Mutating a nanobody against a Carnobacterium glyoxalase family protein

A glutamine at the end of a helix stood out on the target, a glyoxalase family protein from an unclassified Carnobacterium. It had glutamates for neighbors and bordered a hydrophobic patch spread across the helix and nearby strands.

Target sequence: MKNTINIGLYVENVEENASFWKQYLKAKEIERIELGNFVAITLEVSPYCHFQLLDIDFIREQSPEVADNKPSILIHTPIFAEIHDQLEKDHYYTGEYVYQGDFRTFNFKDNAGDYYAVREMN

Starting nanobody sequence: QVQLVESGGGLVQAGGSLRLSCAASGFVSSIDIMAWFRRAPGKEREFVAAILTKTGRSFYTDSVKGRFTISRDHAKNTVSLQMNSLRPEDTAVYYCATVIMGYVRQYWGQGTRVTVSA

Every structure and outcome here reflects a computed view of the interface rather than a laboratory measurement. Residues are numbered sequentially along each chain, not by an antibody scheme.

At the start, the binder's CDR2 loop made polar contacts with that glutamine, Gln62, and with target Glu61. CDR1, CDR3 and framework phenylalanines covered the patch formed by target Ile33, Leu35, Phe38 and Phe58. Each variant was made from, and compared with, the best design so far, called the parent sequence.

1. D32W was a probable wash for predicted binding. In CDR1, tryptophan kept the backbone hydrogen bond from binder Asp32 to target Gln62 and added packing against target Leu54, Phe58 and Ile59. Losses elsewhere, including the bond from binder Thr53 to Gln62 and the contact of binder Met101 with Phe58, may have canceled the benefit. The mutation was not kept.

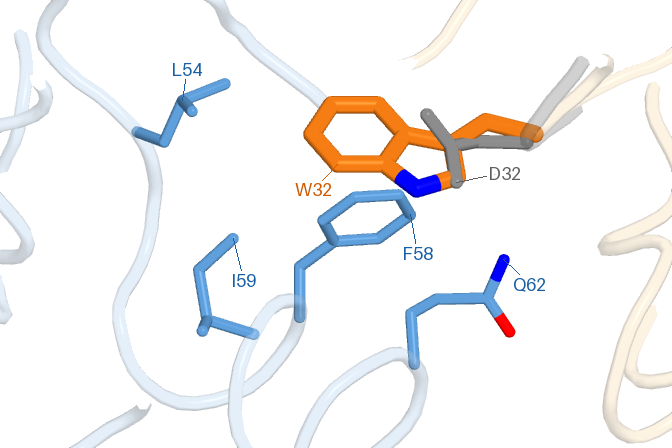
D32W is shown with the old side chain in gray, the new one in orange, and target Leu54, Phe58, Ile59 and Gln62 in blue. Here and below, any dashes link polar atoms that lie close in one sampled model; the text follows the consensus of the predictions, so the two can differ.

2. With K54R and Q106L, modeled binding came out stronger than for the parent sequence. In CDR2, Arg54 retained lysine's hydrogen bonds to target Gln62, while its longer side chain reached target Pro64 and formed a salt bridge with Glu65. In CDR3, Leu106 lay against target Ile33 as glutamine had, offering a more hydrophobic partner. Either mutation could have been responsible, and both were carried forward.

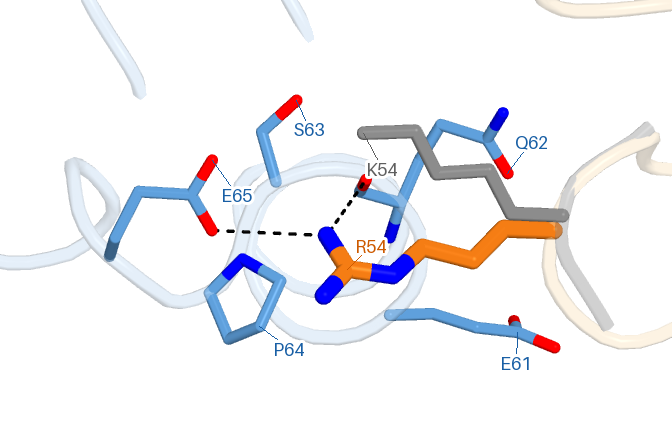
K54R is shown beside target Gln62, Pro64 and Glu65.

3. For R57K, predicted binding to the target was lower. Lysine preserved the salt bridge between this CDR2 position and target Glu61 and also rested against that residue, so the contacts did not explain the decline. Arginine's flat guanidinium group may simply have paired better with the carboxylate. Binder Arg57 stayed.

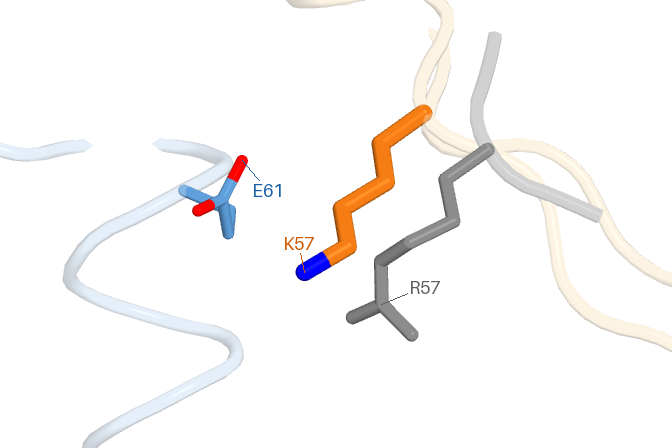
R57K is shown with target Glu61.

4. For the variant with F59M and G102P, expected binding was on par with the parent sequence's. Binder Met59 reached target Phe58, whereas the parent's phenylalanine had no steady partner. In CDR3, Pro102 lacked glycine's backbone hydrogen bond to target Gln52, although binder Val104 gained such a bond. Binder Val99 and Val104 also left target Ile33. The changes apparently balanced, and neither mutation was retained.

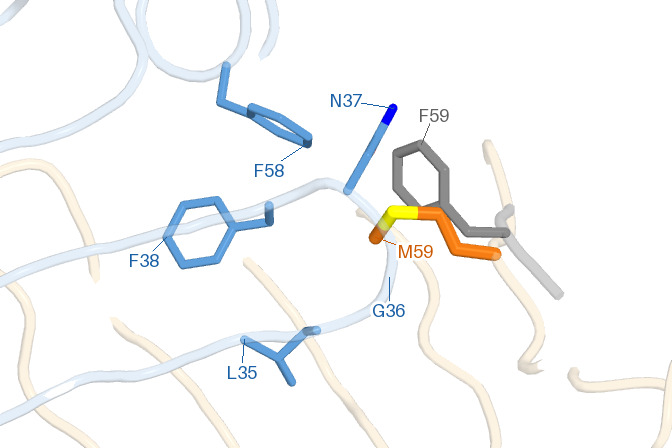
F59M is shown near target Leu35, Phe38 and Phe58.

5. The variant with D32T and L106Y was predicted to lose affinity. Binder Asp32 had hydrogen-bonded to target Gln62 and leaned on Phe58, but threonine only grazed them. Binder Tyr106 met target Ile33 as leucine had, while framework Phe37 lost contact with target Leu35. The looser CDR1 contact or the bulkier tyrosine could have been the cause, and both mutations were dropped.

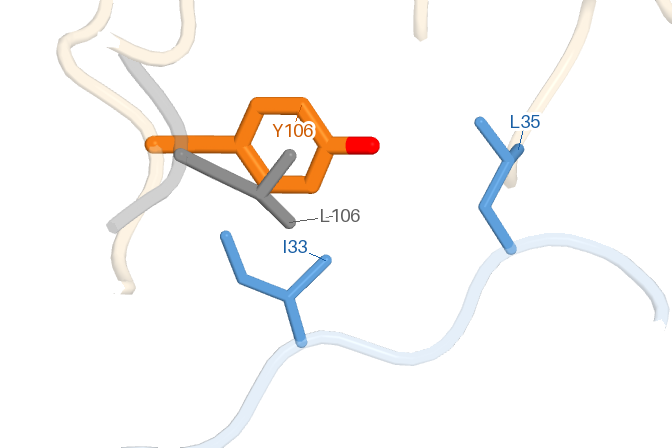
L106Y is shown with target Ile33 and Leu35.

6. R105Y, compared with the parent sequence, was predicted to preserve affinity. In CDR3, Arg105 had only brushed target Glu31 and Ile33, and tyrosine merely skimmed the latter, suggesting that little was at stake there. Binder Met101 gained contact with target Phe38, while binder Gly102 lost its backbone bond to target Gln52. The parent sequence stood.

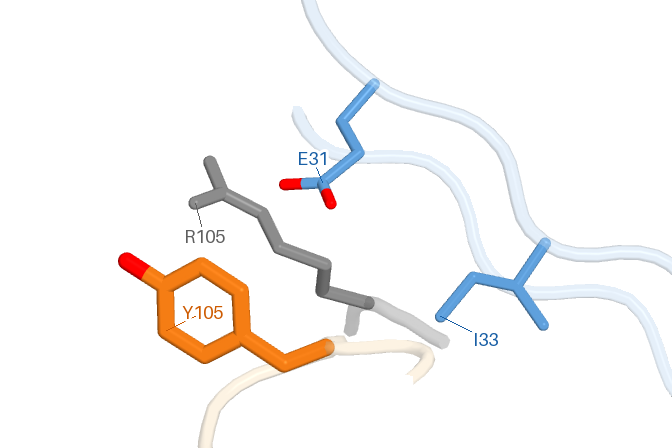
R105Y is shown near target Glu31 and Ile33.

7. T53F was a probable impairment to predicted binding. In CDR2, Thr53 had hydrogen-bonded to target Gln62, whereas phenylalanine, lacking a hydroxyl, found no lasting contact. Binder Asp32 and the backbone of binder Arg54 also lost hydrogen bonds to Gln62, suggesting that the large ring disturbed the surrounding polar network. Threonine was retained.

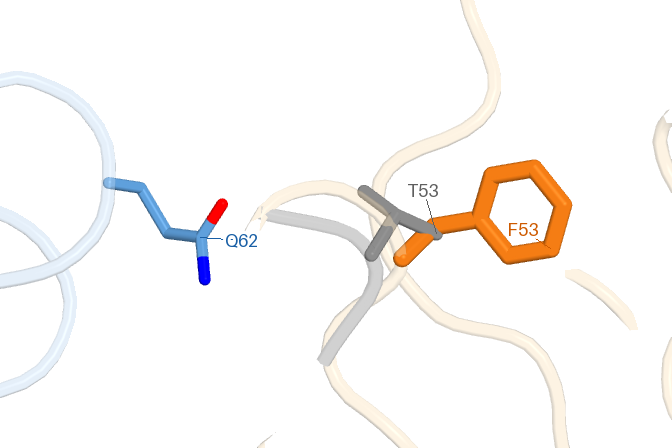
T53F is shown with target Gln62.

8. With R105H, computed binding came out about equal to that of the parent sequence. Binder His105 settled against target Glu31 and hydrogen-bonded to it, where arginine had made only glancing contact. The backbone bond from binder Gly102 to target Gln52 disappeared, however, perhaps offsetting the new interaction. The mutation was left behind.

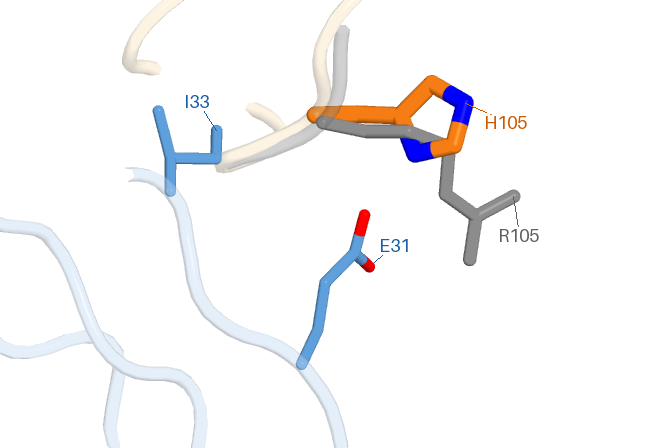
R105H is shown beside target Glu31 and Ile33.

9. For G102Q, predicted binding to the target was higher. This CDR3 position gave up its backbone hydrogen bond to target Gln52 and only lightly touched it, while binder Met101 gained packing against target Phe38. The same exchange had accompanied R105Y without benefit, so the contacts did not account for the gain. Replacing flexible glycine may have steadied the loop. G102Q joined the parent sequence.

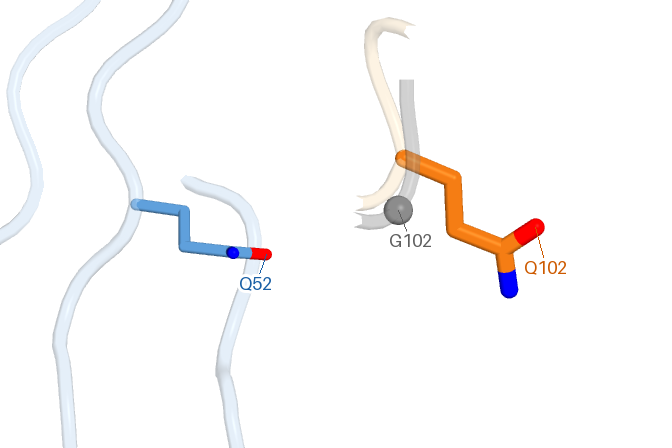
G102Q is shown with target Gln52.

10. For the variant with R57K and V104T, expected binding was weaker than the parent sequence's. In CDR3, Thr104 traded valine's packing against target Ala40 and Gln52 for hydrogen bonds to Thr42 and Gln52. Binder Lys57 kept the salt bridge to target Glu61, but binder Leu52 lost its packing there and Thr55 its hydrogen bond. Since R57K had already been unfavorable alone, the effect of V104T remained unclear. Neither was kept.

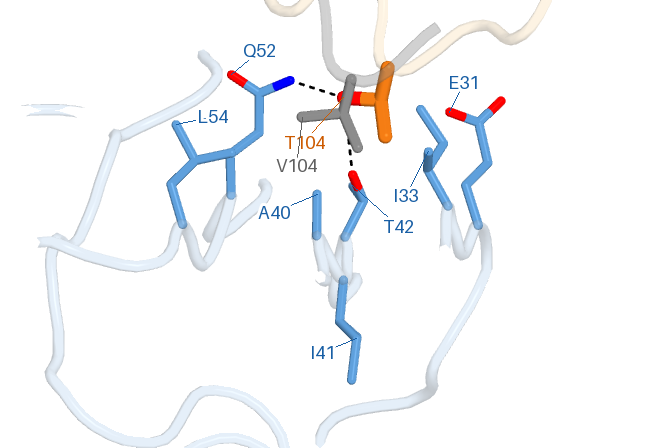
V104T is shown among target Ile33, Ala40, Thr42 and Gln52.

11. The variant with L52Q and T55K was predicted to lose a great deal of affinity. Glutamine at binder position 52 stayed against target Phe58 and replaced leucine's packing on target Glu61 with a hydrogen bond. Binder Lys55 touched Glu61 without threonine's hydrogen bond, and binder Arg54 slipped off target Pro64. A polar amide beside an aromatic ring, the missing hydroxyl, or both may have unsettled CDR2. The pair was discarded.

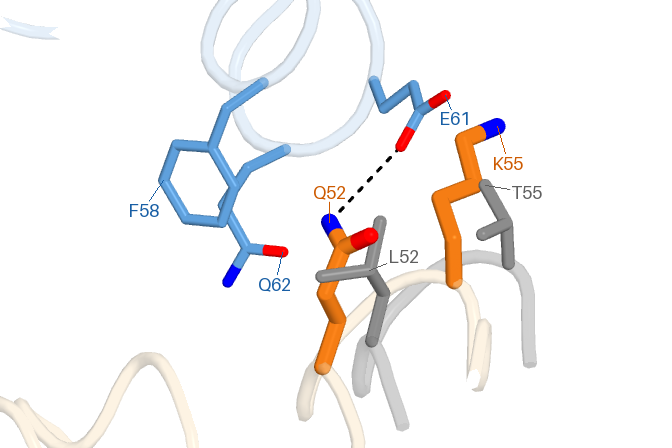
L52Q and T55K are shown with target Phe58, Glu61 and Gln62.

12. D32R, compared with the parent sequence, was predicted to reduce affinity. In this parent, binder Asp32 simply rested against target Gln62, and arginine added hydrogen bonds to that residue's backbone and to target Ser63. CDR2 gained other contacts with Gln62, but its Thr53 lost the bond there, its Leu52 left target Glu61, and its Arg54 left target Pro64. The new contacts seemed a poor exchange for the old, and Asp32 stayed.

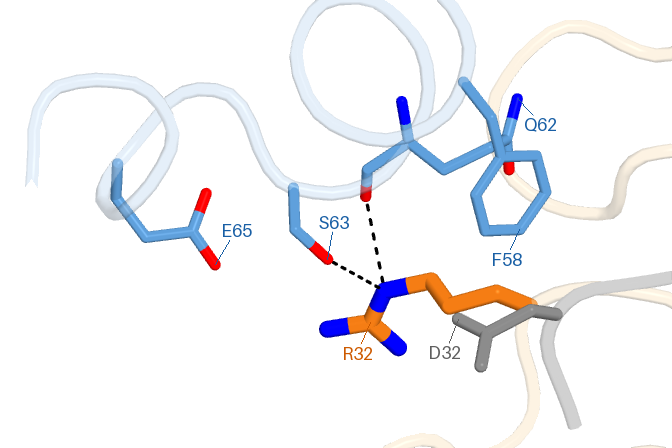
D32R is shown near target Phe58, Gln62, Ser63 and Glu65.

13. R57K, now in the parent sequence carrying G102Q, was a probable impairment to modeled binding. Binder Lys57 matched arginine's packing and salt bridge with target Glu61, while binder Arg54 lost contact with target Pro64. The repeated result suggested that positive charge alone was not enough at this position. Arginine was again retained.

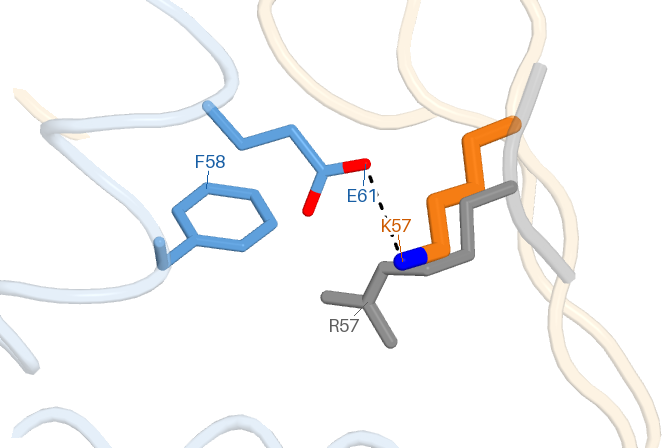
R57K is shown beside target Phe58 and Glu61.

14. With V99W and Y103K, predicted binding came out about level with the parent sequence's. In CDR3, Trp99 kept valine's contacts with target Ile33 and Phe38, left Leu35, and reached Ala40, Leu54 and Phe58. Binder Lys103 lost tyrosine's faint contact with target Gln52. Binder Met101 and Val104 came away from target Phe38 and Ile33, respectively, so tryptophan may have largely displaced its neighbors. Neither mutation was adopted.

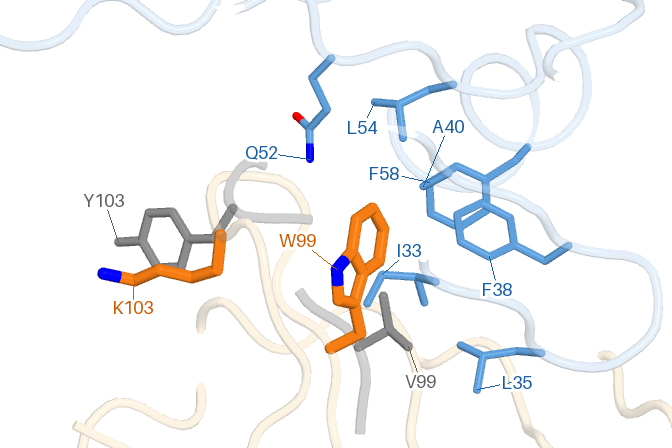
V99W and Y103K are shown among target Ile33, Phe38, Gln52 and Phe58.

15. For T55Q with R105D, computed binding was much lower. Binder Gln55 hydrogen-bonded to the backbone of target Glu61 in place of threonine's bond to the side chain, and binder Arg54 left target Pro64. Binder Arg105 had formed a salt bridge with target Glu31 in this parent, whereas aspartate made no stable contact. A shifted CDR2 and repulsion between the acids were both plausible causes. Both mutations were dropped.

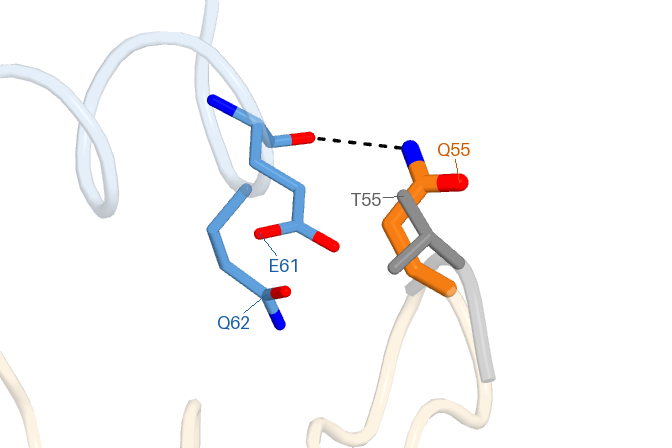
T55Q is shown with target Glu61 and Gln62.

16. For the variant with M101F and R105K, expected binding was stronger than the parent sequence's. In CDR3, Phe101 met the same target residues as methionine: Phe38, Leu54, Phe58, Ile59 and Gln62. Binder Lys105 gave up the salt bridge to target Glu31, binder Tyr103 gained a backbone bond to target Gln52, and binder Val104 shifted from target Ile33 to Leu54. A rigid ring may have filled the largely hydrophobic pocket better, although neither mutation was tested alone. Both were carried forward.

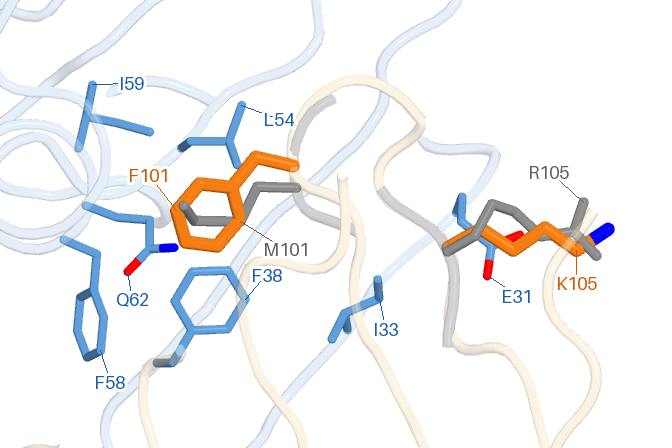
M101F and R105K are shown with target Glu31, Phe38, Leu54, Phe58 and Ile59.

17. The variant with R54M and T55E was predicted to suffer a large loss of affinity. Binder Met54 kept its packing and its own backbone bond to target Gln62, but lost arginine's bond to the Gln62 backbone, contact with Pro64 and salt bridge with Glu65. Binder Glu55 hardly reached target Glu61, to which threonine had hydrogen-bonded. Removing a positive charge and adding a negative one probably suited this acidic surface poorly. Neither mutation was kept.

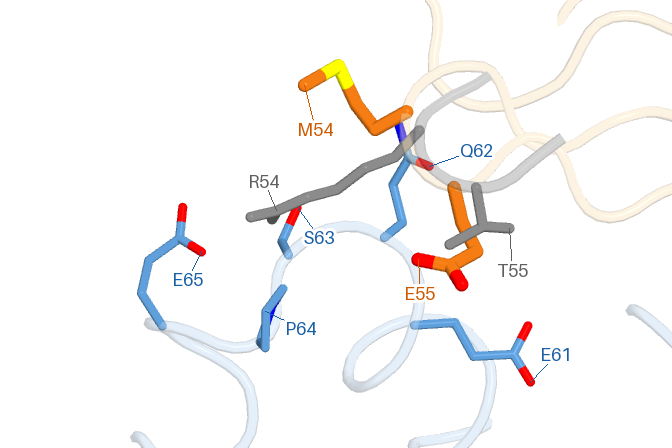
R54M and T55E are shown near target Glu61, Gln62, Pro64 and Glu65.

The best design overall was variant 16, carrying K54R, M101F, G102Q, R105K and Q106L. Its predicted binding was far better than the starting nanobody's, and its interface was modeled with moderate confidence.

Final sequence: QVQLVESGGGLVQAGGSLRLSCAASGFVSSIDIMAWFRRAPGKEREFVAAILTRTGRSFYTDSVKGRFTISRDHAKNTVSLQMNSLRPEDTAVYYCATVIFQYVKLYWGQGTRVTVSA

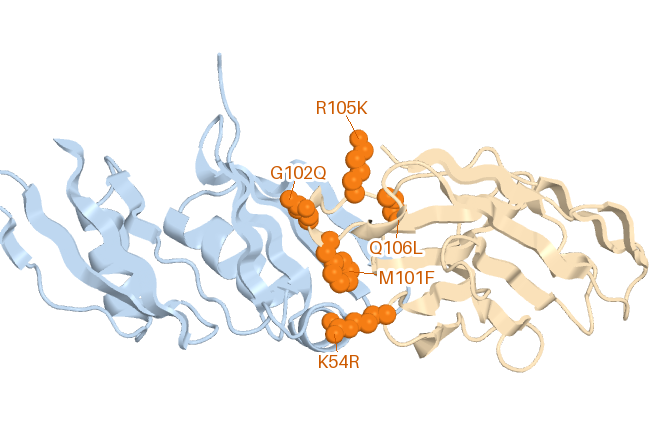
The final complex is shown with the target in pale blue, the binder in pale orange, and the side chains that differ from the start as orange spheres.

Around target Glu61, Gln62 and Glu65, the predictions favored arginines and small hydroxyl-bearing side chains. Binder Arg54 and Arg57 supplied salt bridges, while Thr53, Thr55 and Asp32 supplied hydrogen bonds. Lysine at binder position 57, phenylalanine at 53 and arginine at 32 were each disfavored alone. All the steepest predicted declines involved replacing Thr55, though always alongside another mutation.

Over the hydrophobic patch, the favored design presented nonpolar side chains. Binder Phe101 sat among target Phe38, Leu54, Phe58 and Ile59, binder Leu52 against target Phe58, and binder Val104 against target Ala40. Binder Val99 and Leu106 covered target Ile33, and framework Phe37 and Phe47 covered target Leu35. Glutamine was preferred to glycine at binder position 102, while 105 tolerated tyrosine and histidine. Overall, the predictions favored close hydrophobic packing beside an intact CDR2 network, and argued against adding acids opposite the target's glutamates or bulk that displaced existing contacts.